# Substitutions in a minibinder against a phage associated protein

Target, a phage associated protein: MANANTEHSKKLRQQTAAKWQREKLASGERRTMTINGKAAEMDIIDAAIAKAGGSRTQALLKICKEWLGE

Starting binder, 82 residues: MSLDEFWEQSLPLLDEAYDNGSPEKIREAHRLSREFVRKNGLSSPRLNAVAARMTRHARFNDVGAFVDAMLEFLLIVDDLMS

In silico complex, binder last:
Amino acid sequence: MANANTEHSKKLRQQTAAKWQREKLASGERRTMTINGKAAEMDIIDAAIAKAGGSRTQALLKICKEWLGE
Amino acid sequence: MSLDEFWEQSLPLLDEAYDNGSPEKIREAHRLSREFVRKNGLSSPRLNAVAARMTRHARFNDVGAFVDAMLEFLLIVDDLMS
Repeated sequence: MANANTEHSKKLRQQTAAKWQREKLASGERRTMTINGKAAEMDIIDAAIAKAGGSRTQALLKICKEWLGE
Repeated sequence: MSLDEFWEQSLPLLDEAYDNGSPEKIREAHRLSREFVRKNGLSSPRLNAVAARMTRHARFNDVGAFVDAMLEFLLIVDDLMS
């Protein structure tokens, strides 16, 4: 019973990872950006992001919407 | 906690974090992964590298990057314990 459950569970974990890869990670509905700056400049950017709150993306979106007047 | 239980607890957190952009869920997943590594004595160059990325992404509330890294982490752990 324990060995059969272990083998079944391993197969299920591997199937779940493959589904995740296909549906969430490879969907093309999300994009990435990378920024690289001097440490002091990044500290200022990260402080503003932290002040806006939420995830890094949500904070940046809020800041950018406010800047654009939206 | 067993490997199965670790996966069963981790994946719903990652789903919610990814879908809703939740920093709280990645912090919980990060805590769970650190505890699992500690209790099972896991270490490898691959595991250590991905764990460092997870710590950085959690620190900066970079939810998407954290979730991507933690899926890799789950697969590495599975290889180490298989």

The site is largely helical. One stretch of the target presents the basic Arg13 and Lys24 alongside the nonpolar Ala17, Trp20 and Leu25, and meets helices 1 and 4 of the binder. A second patch, around the target's Gly54, Ser55 and Arg56, meets binder helix 2 and the loop between helices 3 and 4.

All structures, and all judgments of whether binding rises, falls or holds, are computed rather than measured. Each variant makes one substitution in the incumbent, the best design so far, and is compared with it.

## Methionine in place of Asp68

This substitution in helix 4 is predicted to favor binding. Asp68 only grazes the target's Leu25, whereas methionine packs against it. A flexible nonpolar side chain probably suits leucine better than a carboxylate does, enough to offset the loss of the binder's Asp4 hydrogen bond to target Ser9 and its Leu14 packing against target Trp20. The variant becomes the incumbent.

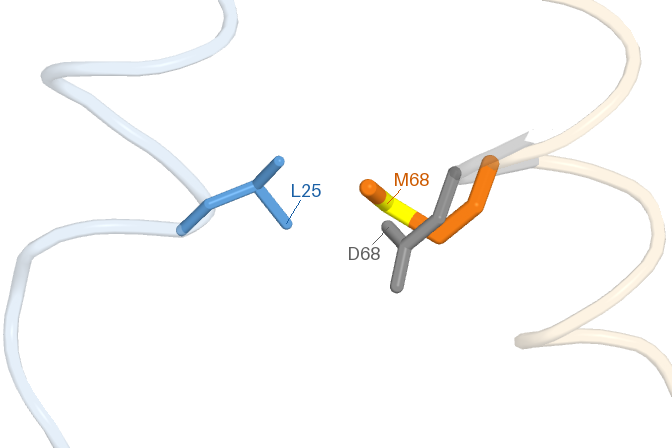
Methionine (orange) in place of Asp68 (gray), with target Leu25 (blue). Here and below, any dashes link polar atoms that lie close in one sampled model; the description keeps to bonds found in a majority of the models.

## Alanine in place of Leu11

Predicted binding is impaired with alanine at this helix 1 position. Leu11 makes only marginal contact with target Thr16, and the variant cannot be placed reliably on the target. The contacts do not explain the loss, and leucine stays.

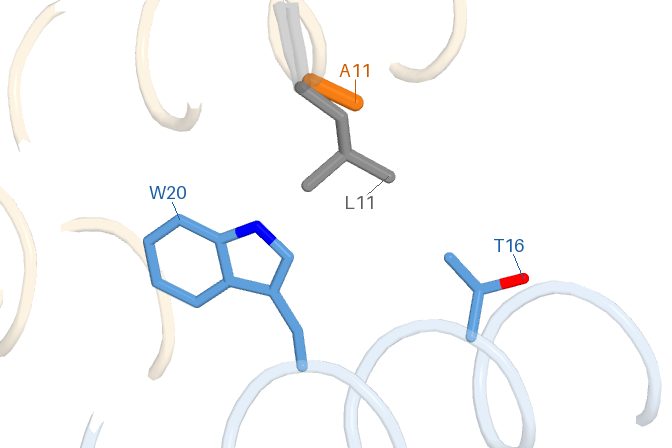
Alanine in place of Leu11, with target Thr16 and Trp20.

## Phenylalanine in place of Asn61

The Phe61 variant is expected to bind far less strongly. From its loop, Asn61 hydrogen-bonds to the backbone of target Gly54, rests against Ser55 and shares a backbone-to-backbone hydrogen bond with Arg56. Phenylalanine yields no dependable model of the complex, perhaps because a rigid ring fits poorly where the two backbones approach closely. Asn61 is retained.

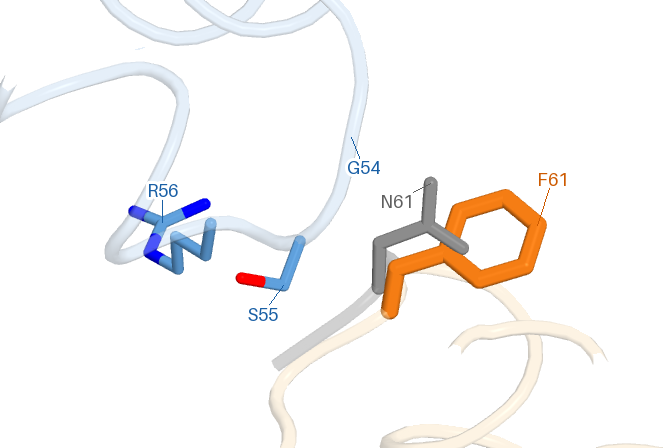
Phenylalanine in place of Asn61, with target Gly54, Ser55 and Arg56.

## Histidine in place of Val63

With histidine here in helix 4, modelled binding is reduced. Val63 lies against target Ser55, while the variant's position on the target is uncertain. The larger, more polar ring may not fit the space that valine occupies. The incumbent stands.

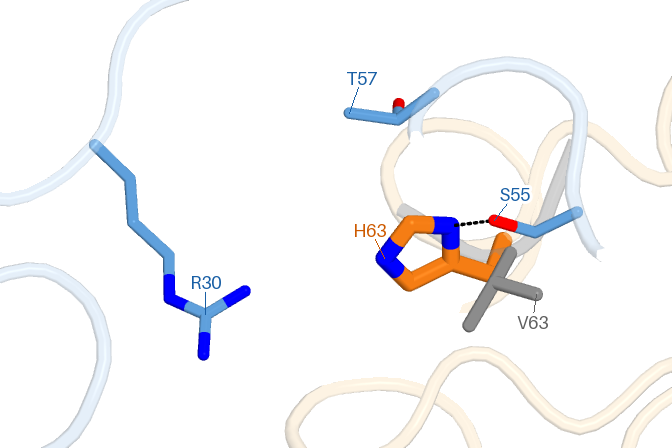
Histidine in place of Val63, with target Arg30, Ser55 and Thr57.

## Aspartate in place of Leu3

The binder with Asp3 is predicted to bind less avidly than the incumbent. Leu3, in helix 1, packs against target Arg13, and aspartate exchanges that contact for a salt bridge. The binder's Asp4 and Asp78 already pair with this arginine, so another carboxylate plausibly offers less than nonpolar cover does. Leu3 is kept.

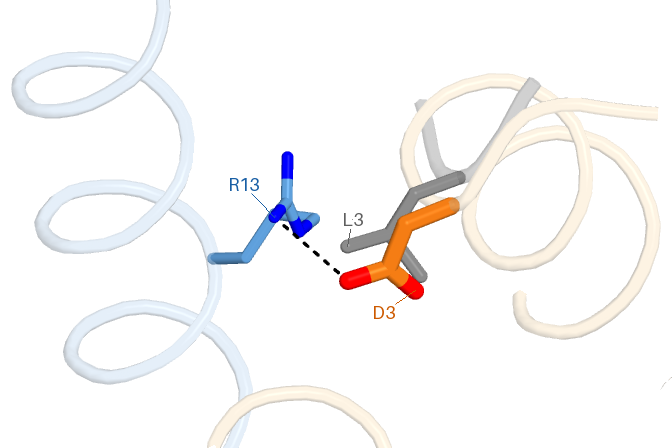
Aspartate in place of Leu3, with target Arg13.

## Glutamate in place of Leu11

The computed effect of Glu11 on binding is unfavorable. Like leucine, glutamate only brushes target Thr16, but the binder shifts. Its Asp4 gains a hydrogen bond to target Ser9 and its Trp7 meets Thr16, while its Tyr18 and Val67 stop packing against target Trp20, and Tyr18 also leaves Leu25. Together with the alanine result, this suggests that leucine's nonpolar bulk helps seat the binder indirectly. Leu11 remains.

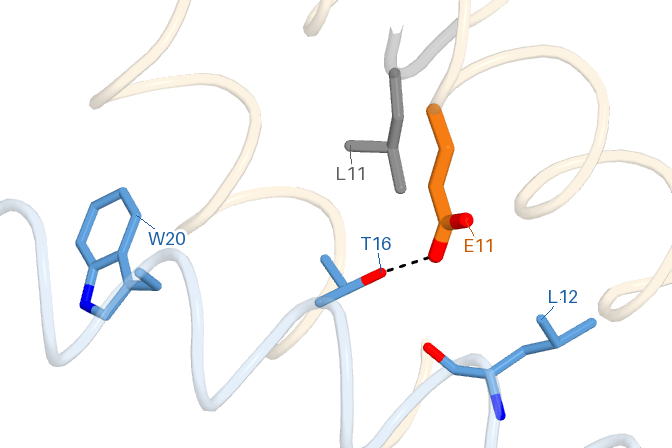
Glutamate in place of Leu11, with target Leu12, Thr16 and Trp20.

## Histidine in place of Pro23

Modelled binding is severely impaired by histidine at this helix 2 position. Pro23 sits against target Ser55, and no reliable arrangement emerges for the variant. Crowding of the target loop by the ring is a possible cause. The substitution is dropped.

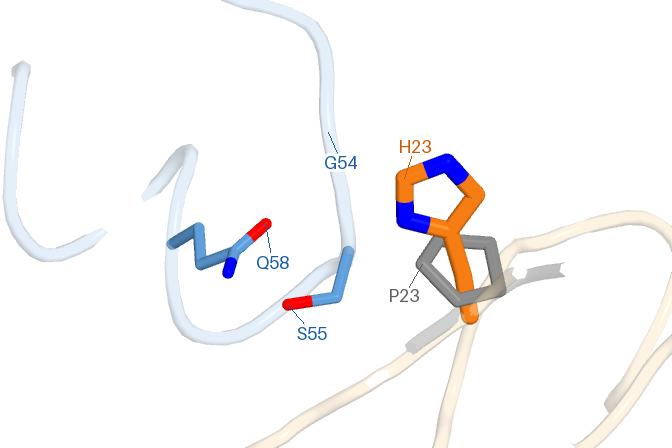
Histidine in place of Pro23, with target Gly54, Ser55 and Gln58.

## Asparagine in place of Asp78

The Asn78 variant is predicted to bind more strongly. Asp78, in helix 4, touches target Lys10 and forms a salt bridge with Arg13. Asparagine packs against both and hydrogen-bonds to Arg13 and to the backbone of Lys10. Unlike a carboxylate, an amide can donate hydrogen bonds as well as accept them, which may outweigh the lost charge. Elsewhere, binder Leu75 gains packing against target Gln14 and Ala17, while binder Tyr18 loses it against Leu25. This variant, which also carries Met68, becomes the incumbent.

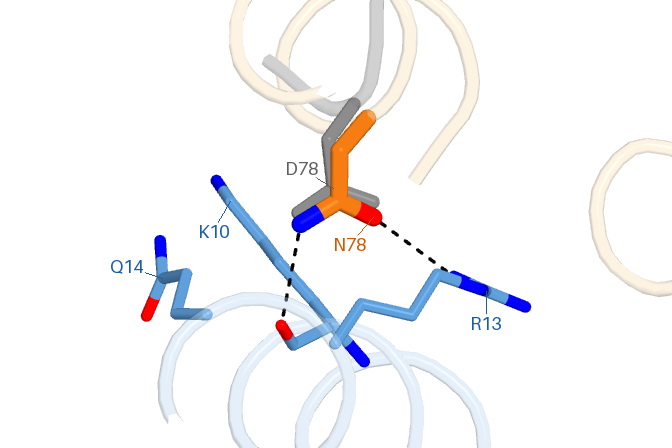
Asparagine in place of Asp78, with target Lys10, Arg13 and Gln14.

## Glutamate in place of Asp4

With Glu4 in helix 1, binding is expected to be reduced. Asp4 forms a salt bridge with target Arg13, but glutamate holds no stable contact with the target. Since the charge is unchanged, the added methylene presumably carries the carboxylate out of position. Asp4 stays.

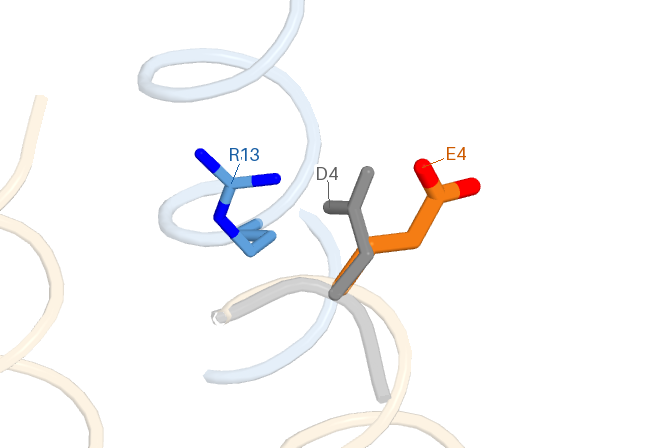
Glutamate in place of Asp4, with target Arg13.

## Methionine in place of Leu14

The binder with Met14 is computed to bind about as avidly as the incumbent. Both side chains just reach target Trp20 from helix 1, consistent with a conservative exchange of nonpolar residues. New packing between binder Leu71 and target Ala17 brings no clear advantage, and Leu14 is kept.

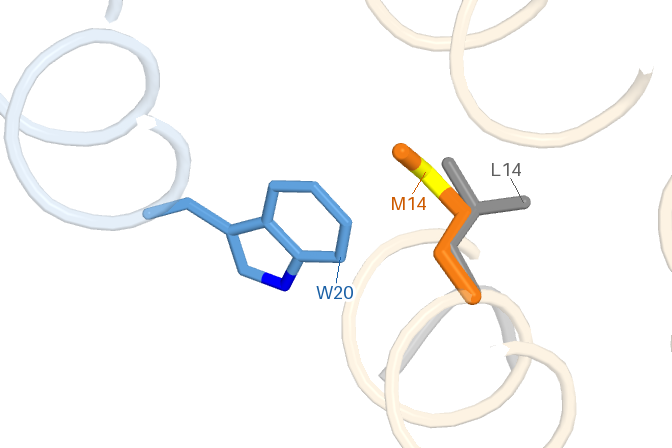
Methionine in place of Leu14, with target Trp20.

## Threonine in place of Pro23

The predicted effect of Thr23 on binding is neutral. Threonine lies against target Ser55 as proline does, and binder Val63 regains contact with the same serine. Set beside the histidine result, this suggests that compact size matters more here than the proline ring itself. The incumbent is unchanged.

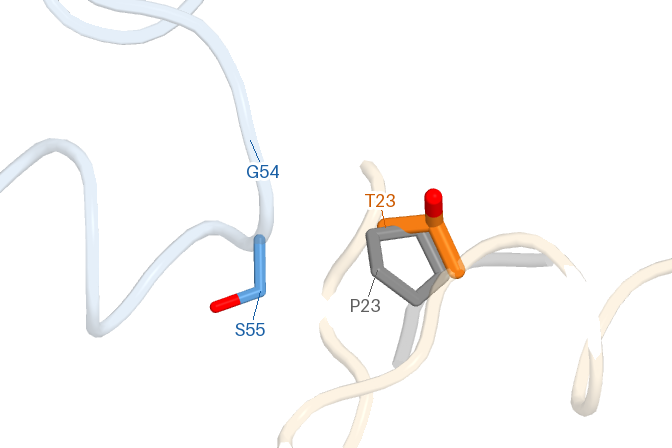
Threonine in place of Pro23, with target Gly54 and Ser55.

## Arginine in place of Met68

Computed binding is impaired with Arg68. Arginine preserves the packing against target Leu25. Binder Tyr18 even gains contact with Leu25 and a hydrogen bond to the backbone of target Lys24, and binder Leu71 meets target Ala17, so the contacts alone do not explain the decline. Because methionine outranks both aspartate and arginine, a charge of either sign may be costly beside this leucine. Met68 is retained.

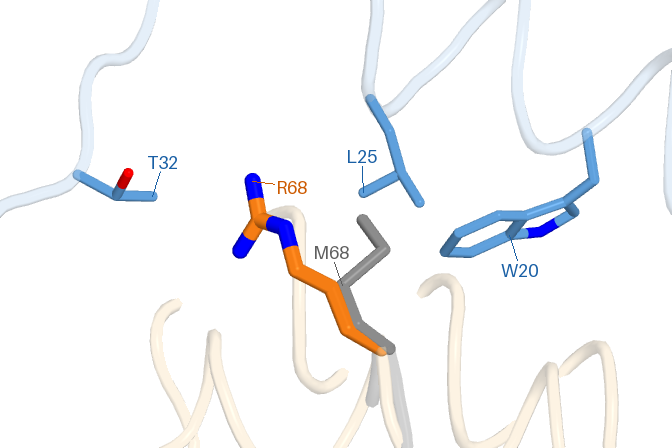
Arginine in place of Met68, with target Trp20, Leu25 and Thr32.

## Glutamine in place of Trp7

The Gln7 variant is predicted to bind much less strongly. Trp7 spans target Arg13 and Ala17 from helix 1, and with glutamine the complex cannot be modelled with confidence. An indole offers a broad face to arginine and a nonpolar surface to alanine, which a smaller polar amide probably cannot replace. Trp7 stays.

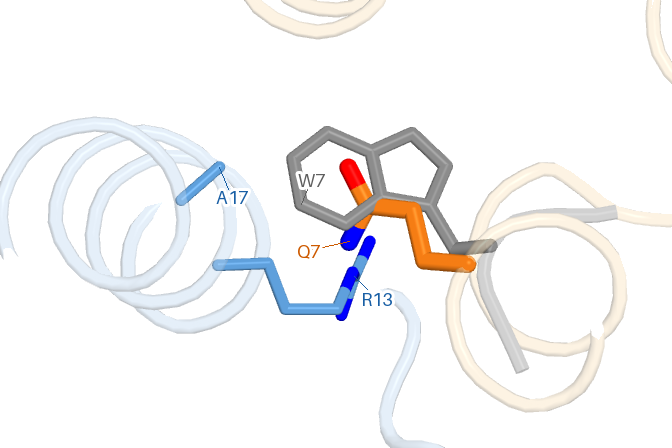
Glutamine in place of Trp7, with target Arg13 and Ala17.

## Glutamate in place of Asp15

With Glu15 in helix 1, predicted binding is reduced. Asp15 hydrogen-bonds to target Trp20 and forms a salt bridge with Lys24. Glutamate keeps the bridge and packs against both residues but loses the hydrogen bond, and a new backbone hydrogen bond from binder Asp19 to target Arg30 does not compensate. The shorter side chain appears better placed to engage both partners, and it is kept.

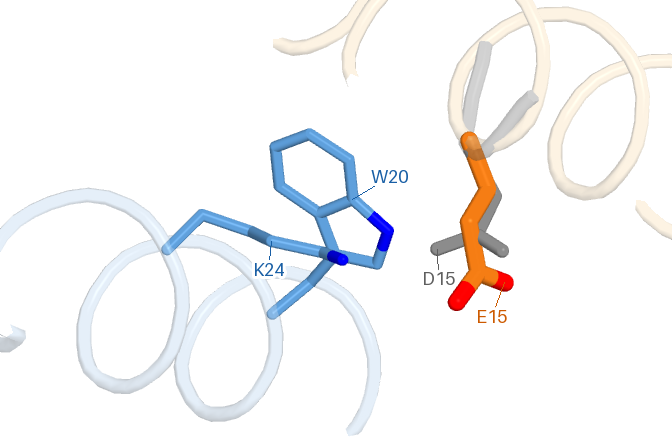
Glutamate in place of Asp15, with target Trp20 and Lys24.

## Tyrosine in place of Phe60

The binder with Tyr60 is expected to bind about as avidly as the incumbent. Either ring rests against target Asp46 from helix 3, and the added hydroxyl makes no new bond to the target. Phe60 remains.

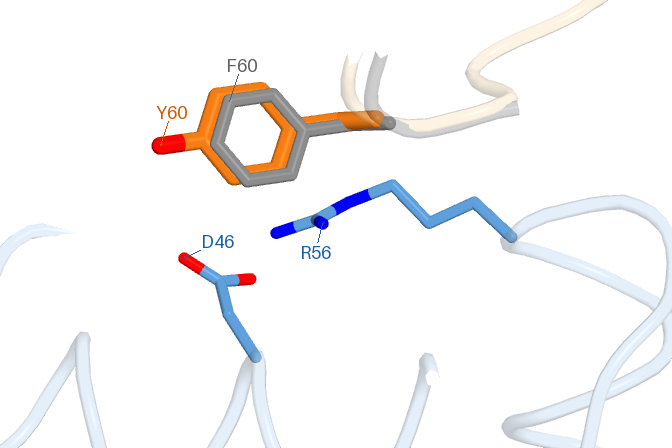
Tyrosine in place of Phe60, with target Asp46 and Arg56.

## Lysine in place of Phe60

The modelled effect of Lys60 on binding is neutral. A salt bridge with target Asp46 replaces the ring's packing. The two interactions may be of similar worth, or the position may contribute little. The incumbent keeps phenylalanine.

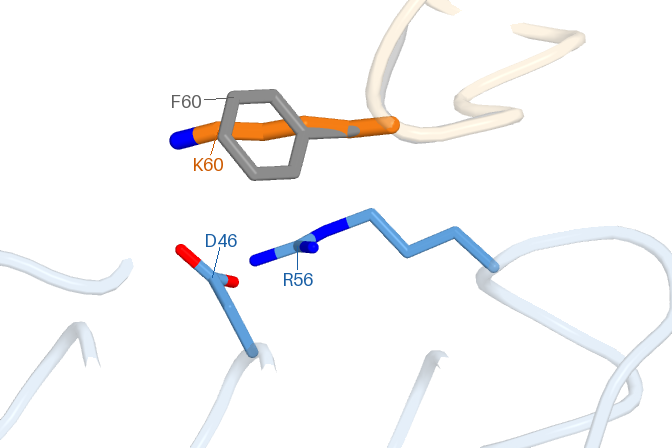
Lysine in place of Phe60, with target Asp46 and Arg56.

## Isoleucine in place of Asp15

Predicted binding is greatly impaired with Ile15. Isoleucine can neither hydrogen-bond to target Trp20 nor pair with Lys24, and the variant has no trustworthy placement. Losing both interactions would explain why it fares worse than glutamate, which retains the salt bridge. Asp15 stays.

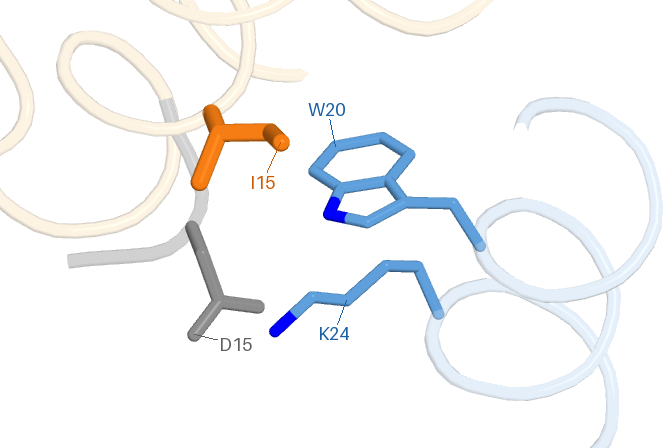
Isoleucine in place of Asp15, with target Trp20 and Lys24.

## Aspartate in place of Gly21

The Asp21 variant is computed to bind more strongly. Gly21, in the loop after helix 1, scarcely reaches target Ser55 and Gln58, whereas aspartate hydrogen-bonds to both. The gain probably comes from offering a short acceptor to nearby donors where there was no side chain. Asp21 joins Met68 and Asn78 in the new incumbent.

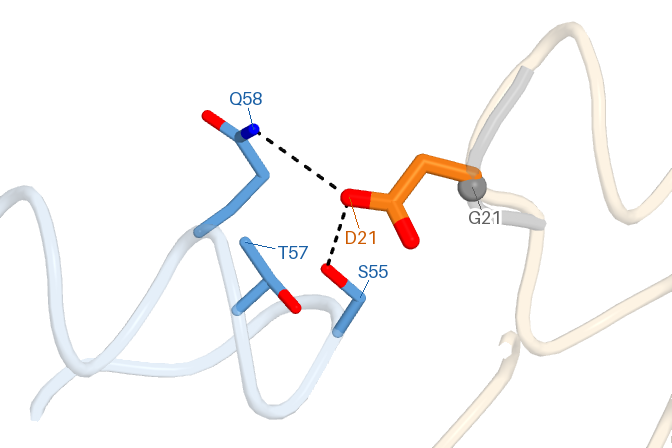
Aspartate in place of Gly21, with target Ser55, Thr57 and Gln58.

## Lysine in place of Asn61

With Lys61, binding is expected to be maintained. Lysine gives up the hydrogen bond to target Gly54 but preserves the packing against Ser55 and the backbone pairing with Arg56. The Gly54 bond thus seems dispensable, and the loss with phenylalanine more likely reflects its shape or nonpolar character. Asn61 is retained.

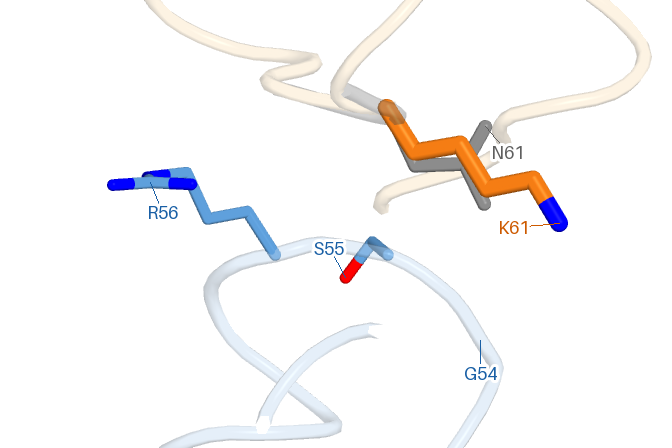
Lysine in place of Asn61, with target Gly54, Ser55 and Arg56.

## The final design and what the target wants

The best design carries Asp21, Met68 and Asn78. It is predicted to bind far better than the starting binder, and its interface is modelled with confidence.

Final binder: MSLDEFWEQSLPLLDEAYDNDSPEKIREAHRLSREFVRKNGLSSPRLNAVAARMTRHARFNDVGAFVMAMLEFLLIVNDLMS

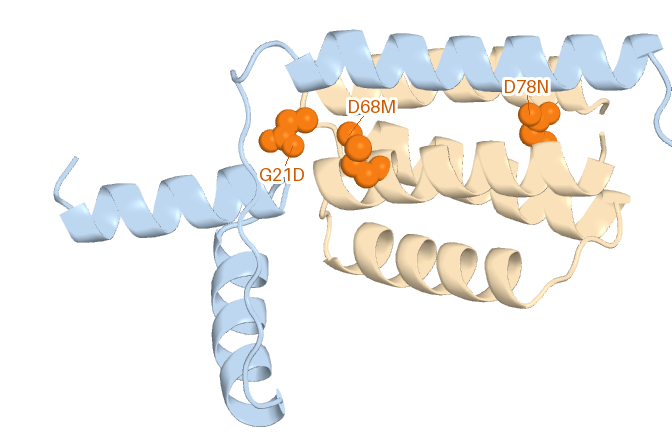
The final complex, with the target pale blue, the binder pale orange and the binder's substituted Asp21, Met68 and Asn78 side chains as orange spheres.

Around the target's Lys10, Arg13 and Ala17, the predictions favor a mixture of packing and polar contacts from the binder: a large aromatic at 7, leucine at 3, a short acid at 4 and a neutral amide at 78. At the target's Trp20, Lys24 and Leu25, they favor aspartate at binder position 15 and an uncharged, nonpolar side chain at 68, with leucine at 11 in apparent support. The binder's Tyr18, Asp19, Val67 and Leu71 also contact this patch, although no variant tests them.

Along the target's Gly54 to Gln58, the predictions favor a hydrogen-bonding aspartate at binder position 21, compact residues at 23 and 63, and a residue at 61 that preserves the backbone pairing, such as asparagine or lysine. Binder positions 14 and 60 tolerate the replacements tried. The changes they disfavor are aromatic rings at 23, 61 or 63, longer acids at 4 or 15, charge at 3, 11 or 68, and removal of the indole at 7 or the carboxylate at 15.